Student: The target is the ribosomal processing cysteine protease Prp from a Candidatus Fermentithermobacillaceae bacterium.

Target sequence: MVRARLLRKPAAVASGRAVLCGYVVEGHAGHGKHGSDIVCAAVSAISQTILFALQDILGESEVECRVEEGDMRVCIAPDKAAEEGPKALLKAFELGMRSIAHSYPQSVRIDDTGH

Starting nanobody, numbered sequentially: QVQLQESGGGLVQAGGSLRLSCAASGNISSIYAMGWYRQAPGKERELVASIKFTGRTLYADSVKGRFTISRDNAKNTVYLQMNSLKPEDTAVYYCAAADLNRGPYNLLYEESYLYWGQGTQVTVSS

A model of the two together, with the target as the first chain:
Amino acid sequence: MVRARLLRKPAAVASGRAVLCGYVVEGHAGHGKHGSDIVCAAVSAISQTILFALQDILGESEVECRVEEGDMRVCIAPDKAAEEGPKALLKAFELGMRSIAHSYPQSVRIDDTGH
Amino acid sequence: QVQLQESGGGLVQAGGSLRLSCAASGNISSIYAMGWYRQAPGKERELVASIKFTGRTLYADSVKGRFTISRDNAKNTVYLQMNSLKPEDTAVYYCAAADLNRGPYNLLYEESYLYWGQGTQVTVSS
Repeated sequence: MVRARLLRKPAAVASGRAVLCGYVVEGHAGHGKHGSDIVCAAVSAISQTILFALQDILGESEVECRVEEGDMRVCIAPDKAAEEGPKALLKAFELGMRSIAHSYPQSVRIDDTGH
Repeated sequence: QVQLQESGGGLVQAGGSLRLSCAASGNISSIYAMGWYRQAPGKERELVASIKFTGRTLYADSVKGRFTISRDNAKNTVYLQMNSLKPEDTAVYYCAAADLNRGPYNLLYEESYLYWGQGTQVTVSS
């Protein structure tokens, strides 16, 4: 089971409204049934592509990226996440992951509780 | 299963220039960035410059404006043009490569570089 956690935090430039500013990808789809390799590839492609694009727009020092016990965490400052480029990239991550979770609900779950 | 071969090191007077080369060979399909680290005697190894397969570059503050990293995709080779050299640039320069299959995927982190060359000496005299 892969879990994609959406990170939302208040942004001053958005009048304190919570904005999507990062994500955590946890677990391995390879624990699932037939088709799990396709899901792992899709999750990895989306998460790596968005990470590299954020780094190219903002620079490596502005993008937190950690790998702990197999979990990949990507986060940027909320005010940066509200800018047009990063905002579009993070929305694309959300839409891509929600699409995979819809198609493979036993292999991917979305966690959007904001913590 | 990736080999990195540095060349171009040597002795140069302060204010001079050198060009380092690093050729990558072997199973290089997952390499997404290459770069240069340096280590002076008694000091920690530090990032000098790095370049992604997209052409985007990253430089240490101490070398910005003096050093230029570039890439020849056809030869799988990266170059470090070092201008306005100072005695403080004296170090062993190591080529390093980052792999898509290994995190943390941040080129500021030494852990992102899975493969390393043997190093080439650069000595800048007063």

Tutor: All the structures and binding changes here are computed predictions, not experimental observations.

Student: In CDR2, the binder's Thr54 only grazes the target's Asp56. What does Thr54Tyr do?

Tutor: It is predicted to stabilize the complex, and this variant becomes the parent. Tyr54 lies against Phe52 and Asp56 on a target helix and hydrogen-bonds to Asp56. The ring probably supplies reach that threonine lacks.

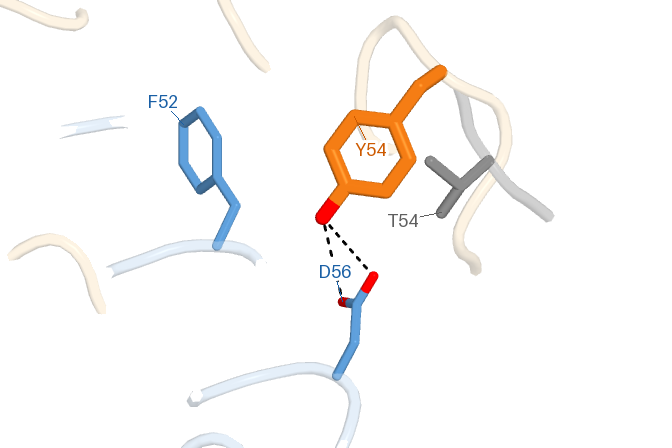
Thr54Tyr, with the old side chain gray, the new one orange, and target Phe52 and Asp56 blue. The close-ups each come from a single predicted structure, whose polar contacts are dashed; the text counts only contacts that most of the models share.

Student: The binder's Lys52 hydrogen-bonds to target Gln55 and forms salt bridges with Asp56 and Glu60, while its Phe53 brushes target Phe52. What about Lys52Thr/Phe53Thr?

Tutor: Predicted binding is weaker. Neither threonine keeps a steady contact, and Tyr54 loses its hold on Asp56. Removing a positive charge from this acidic patch is a plausible cause, though the substitutions aren't tested separately.

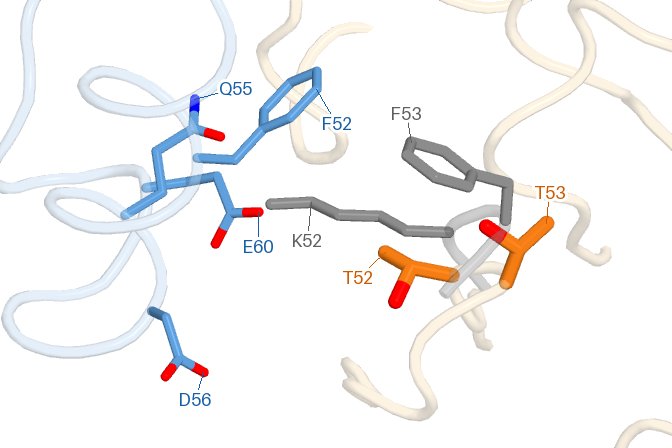
Lys52Thr/Phe53Thr with target Phe52, Gln55, Asp56 and Glu60.

Student: In CDR3, Leu107 just reaches the target's Glu60. And Leu107Ile?

Tutor: Expected affinity is essentially unchanged, so leucine stays. Ile107 rests against Glu60, and the binder's Arg56 gains a salt bridge to that glutamate. The similarly sized side chains seem interchangeable here.

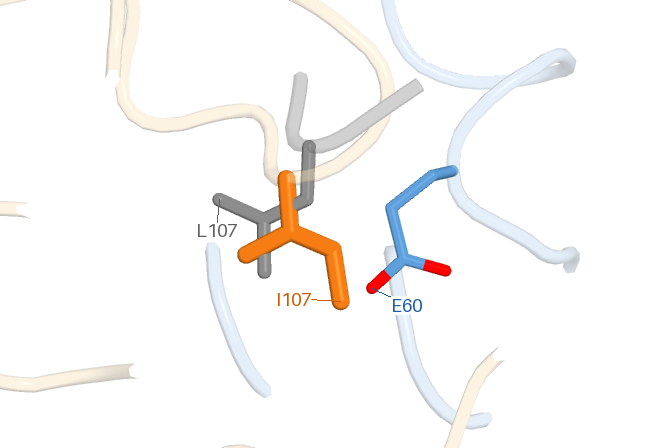
Leu107Ile with target Glu60.

Student: Next door, Asn106 lies against target Glu60 and hydrogen-bonds to its backbone. How does Asn106Tyr fare?

Tutor: It is predicted to destabilize the complex severely. No reliable binding arrangement emerges, so I can only infer that a bulky ring cannot replace the compact amide.

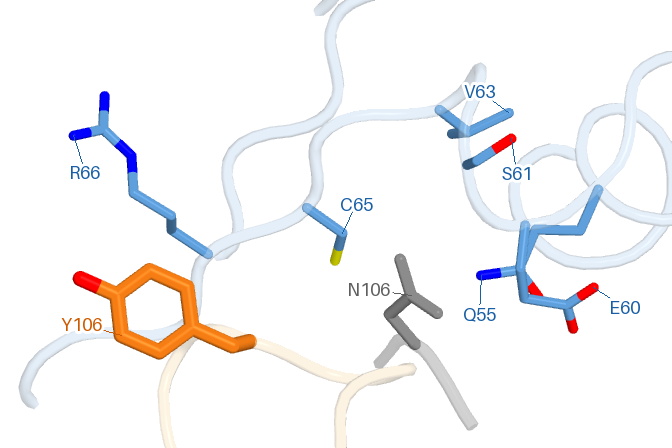
Asn106Tyr laid onto the parent's pose, with target Gln55, Glu60, Ser61, Val63, Cys65 and Arg66.

Student: Neither Arg102 nor Tyr109 in CDR3 touches the target consistently. What happens with Arg102Lys/Tyr109Ser?

Tutor: The pair is expected to enhance affinity, and both substitutions enter the parent. Lys102 only skims target Val67, and Ser109 makes no lasting contact. Leu107 gains a backbone hydrogen bond to Glu60, while Asn106 loses its packing there. The loop may settle differently, but the contacts don't clearly explain the gain or say which substitution matters.

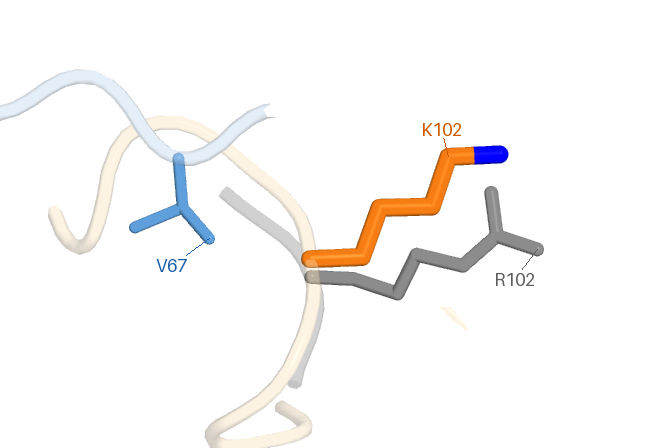
Arg102Lys with target Val67.

Student: So Leu107 now both leans on target Glu60 and bonds to it through the backbone. What about Leu107Arg?

Tutor: Predicted binding is much weaker, with no dependable pose. Arginine beside a glutamate sounds attractive, but this position may lack room for such a long side chain.

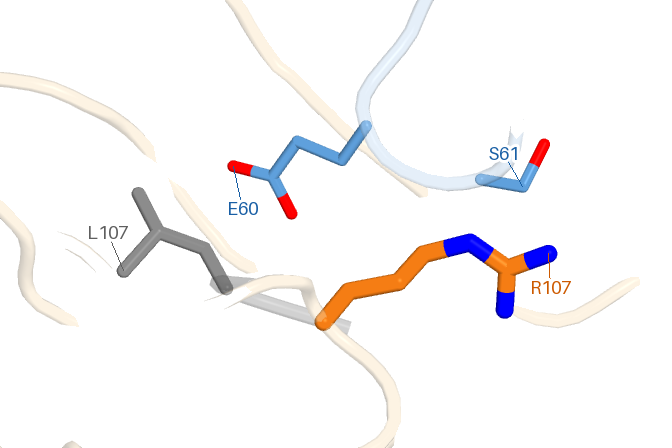
Leu107Arg with target Glu60 and Ser61.

Student: Tyr32 in CDR1 sits against target Phe52, and Tyr54 engages Phe52 and Asp56. What does Tyr32Phe/Tyr54Leu give?

Tutor: A large drop in expected affinity. The binder's Phe32 still meets target Phe52, but Leu54 loses steady contact and Lys52 loses its salt bridge to Asp56. New CDR3 contacts don't compensate. That points toward position 54, without clearing the other substitution.

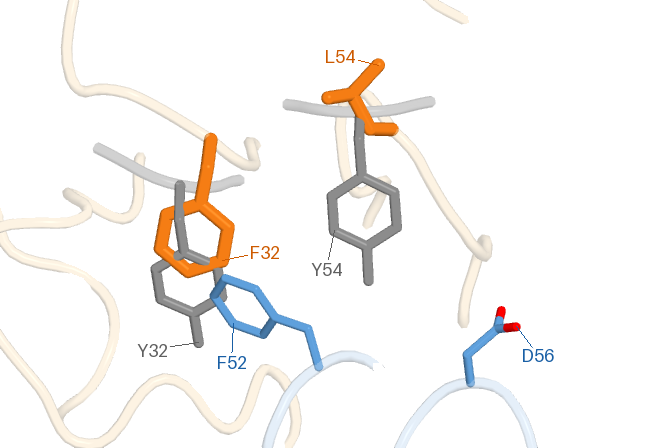
Tyr32Phe/Tyr54Leu with target Phe52 and Asp56.

Student: What if Tyr54, with its ring on target Phe52 and its hydrogen bond to Asp56, changes alone, as Tyr54Glu?

Tutor: That is predicted to destabilize the complex greatly, and the binder cannot be placed with confidence. Glutamate gives up the ring and would bring a negative charge near Asp56; both could contribute.

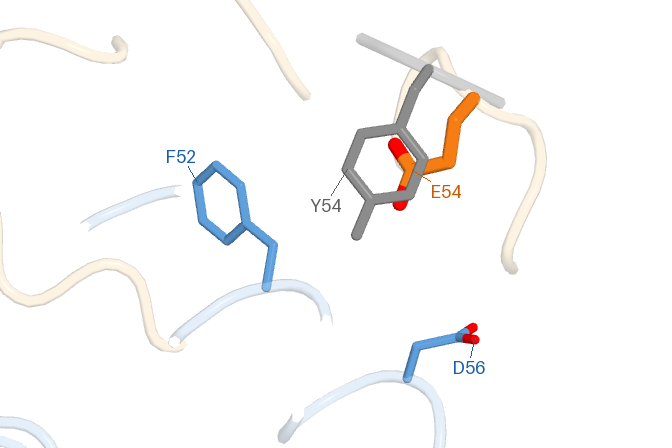
Tyr54Glu with target Phe52 and Asp56.

Student: Back to Leu107, against target Glu60. How about Leu107Phe?

Tutor: Predicted binding is far weaker, and the pose is uncertain. Isoleucine is tolerated in an earlier parent, whereas arginine and phenylalanine are not tolerated in this one, suggesting a site for a medium-sized aliphatic side chain.

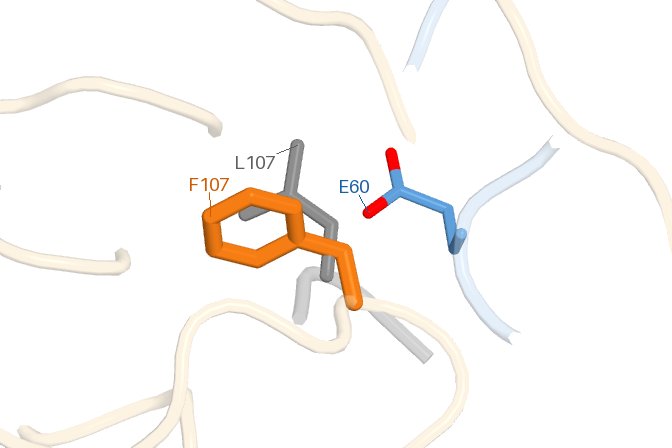
Leu107Phe with target Glu60.

Student: Tyr32 contacts target Phe52, and Gly103 in CDR3 lightly touches Val67 on a target strand. What about Tyr32Ser/Gly103Ser?

Tutor: Together they are expected to reduce affinity sharply. Ser32 no longer holds Phe52, while Ser103 nestles against Arg66 and Val67 and hydrogen-bonds to the Val67 backbone. The lost aromatic contact may outweigh those additions, or losing glycine may itself be costly.

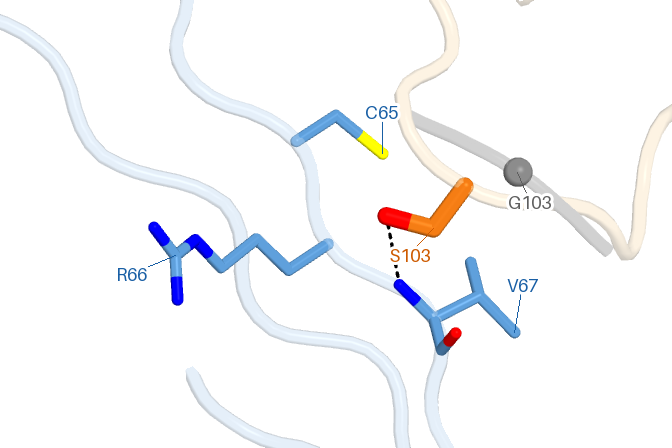
Gly103Ser with target Cys65, Arg66 and Val67.

Student: Tyr54 spans target Phe52 and the acidic Asp56. What does Tyr54Lys do?

Tutor: Predicted binding falls steeply, leaving no trustworthy pose. With either charge disfavored, and leucine also poor in its paired variant, the site probably wants tyrosine's combination of ring and hydroxyl.

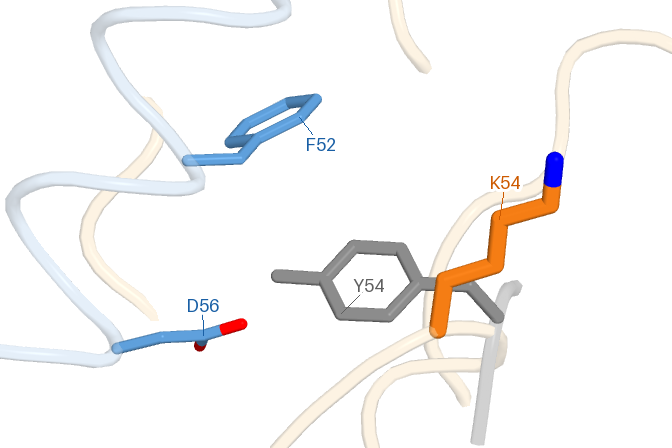
Tyr54Lys with target Phe52 and Asp56.

Student: The binder's Lys102 only skims target Val67. And Lys102Asp?

Tutor: Expected affinity hardly moves, and lysine stays. Asp102 has no steady contact, and the binder's Phe53 slips off target Phe52. Charge seems to matter little at this peripheral position.

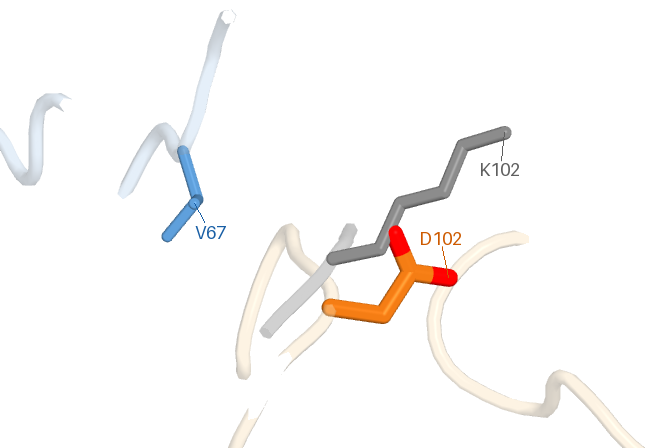
Lys102Asp with target Val67.

Student: Gly103 also has only a light touch on target Val67. How does Gly103Tyr do?

Tutor: It is predicted to destabilize the complex. Tyr103 reaches Val67 and Met72, but the binder's Phe53 and Tyr54 both come off target Phe52, and Tyr105 leaves Cys65. The added bulk apparently shifts the binder, trading established contacts for new ones.

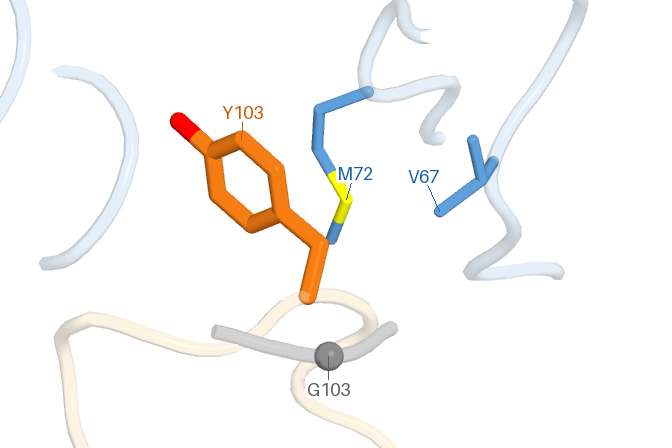
Gly103Tyr with target Val67 and Met72, the parent binder laid onto the variant's pose.

Student: Tyr105 in CDR3 contacts target Leu51, Phe52, Cys65, Val67 and Met72, and its backbone hydrogen-bonds to Gln55. What about Tyr105Leu?

Tutor: Predicted binding is much stronger, making this the new parent. Leu105 gives up Phe52 and Met72 but keeps Leu51, Cys65, Val67 and the bond to Gln55. Asn106 regains its packing with Glu60, and the binder's Glu111 forms a salt bridge with target Arg66. Leucine probably fits this hydrophobic patch between helix and strand better, letting the loop settle.

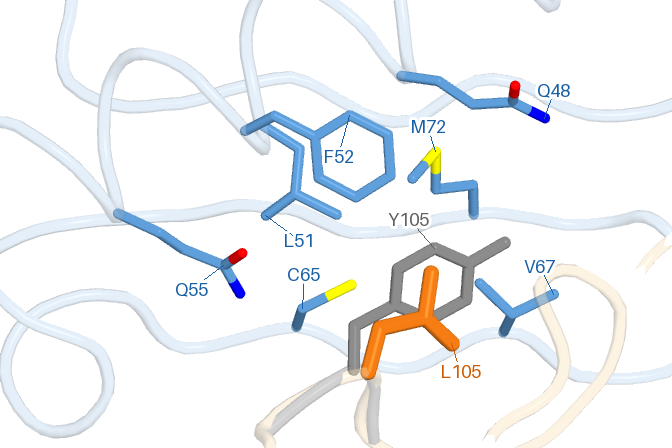
Tyr105Leu with target Gln48, Leu51, Phe52, Gln55, Cys65, Val67 and Met72.

Student: Beside it, Pro104 rests on the target's Arg66. What follows from Pro104Gly?

Tutor: It is expected to reduce affinity. Gly104 makes no persistent contact, and Leu107 loses its packing against Glu60. Proline likely provides both a contact surface and stiffness for the loop.

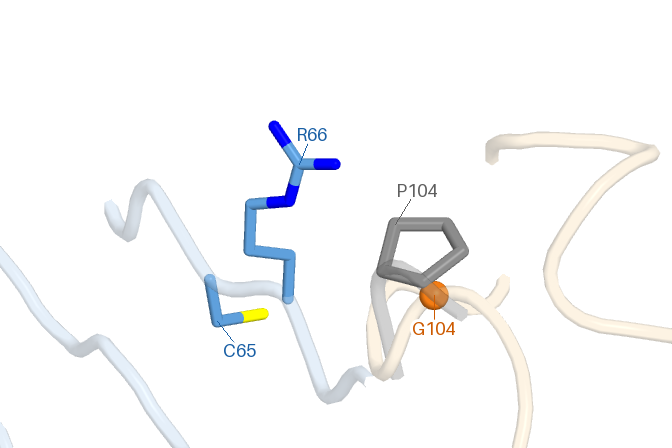
Pro104Gly with target Cys65 and Arg66.

Student: Tyr32 still meets target Phe52, and Gly103 now forms a backbone-to-backbone hydrogen bond with Val67. What about Tyr32Ala/Gly103Glu?

Tutor: The pair is predicted to destabilize the complex badly, and no convincing pose remains. Alanine removes the ring and glutamate may crowd the target strand, but their effects can't be separated.

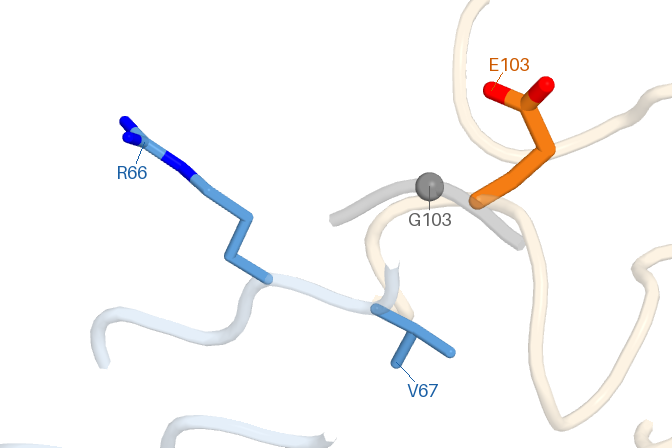
Gly103Glu with target Arg66 and Val67.

Student: Lys102 brushes target Val67 and Glu68, while Leu105 sits against Leu51, Cys65 and Val67 and bonds to Gln55. And Lys102Gly/Leu105Ser?

Tutor: Predicted binding is weaker. Gly102 has no steady contact. Ser105 keeps Gln55 and Cys65, adding a backbone hydrogen bond to the latter, but loses Leu51 and Val67, and the Glu111 salt bridge to Arg66 disappears. Since position 102 tolerates aspartate, lost hydrophobic packing is the likelier cause, though glycine could also loosen the loop.

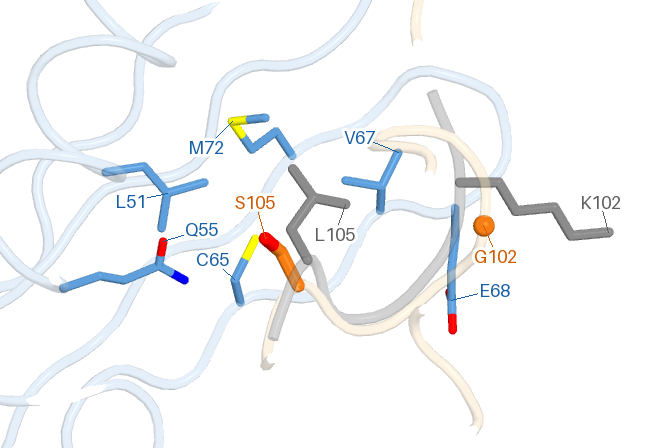
Lys102Gly/Leu105Ser with target Leu51, Gln55, Cys65, Val67, Glu68 and Met72.

Student: Which design comes out best overall?

Tutor: The one carrying Thr54Tyr/Arg102Lys/Tyr105Leu/Tyr109Ser. Its predicted binding is far stronger than the starting nanobody's, and its interface is modelled with confidence.

Final sequence: QVQLQESGGGLVQAGGSLRLSCAASGNISSIYAMGWYRQAPGKERELVASIKFYGRTLYADSVKGRFTISRDNAKNTVYLQMNSLKPEDTAVYYCAAADLNKGPLNLLSEESYLYWGQGTQVTVSS

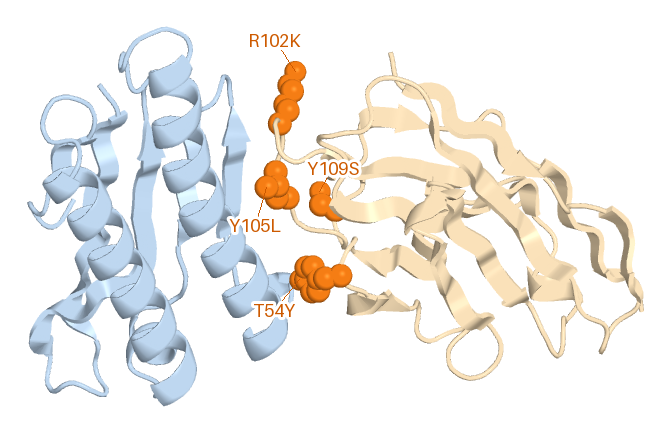
The whole final complex, with the target pale blue, the binder pale orange, and side chains that differ from the start as orange spheres.

Student: What does this target want from a binder?

Tutor: The predictions favor covering target Phe52 with the binder's Tyr32, Phe53, Tyr54 and Leu100, with Tyr54 also hydrogen-bonding to Asp56. They favor positive charge at binder positions 52 and 56, facing the acidic patch of Asp56 and Glu60, although the evidence there comes from contacts and a paired substitution.

In CDR3, they favor leucine at 105 for the hydrophobic patch of target Leu51, Cys65 and Val67. Gly103 and Pro104 follow the target strand, and Glu111 pairs with its Arg66. Beside target Glu60, the preference is for compact Asn106 and a medium-sized aliphatic residue at 107. Position 102 accepts either charge.

The predictions argue against charge at 54, tyrosine at 103 or 106, arginine or phenylalanine at 107, and glycine at 104. Small residues at 32 and serine at 105 also look unfavorable, though each appears only in paired substitutions.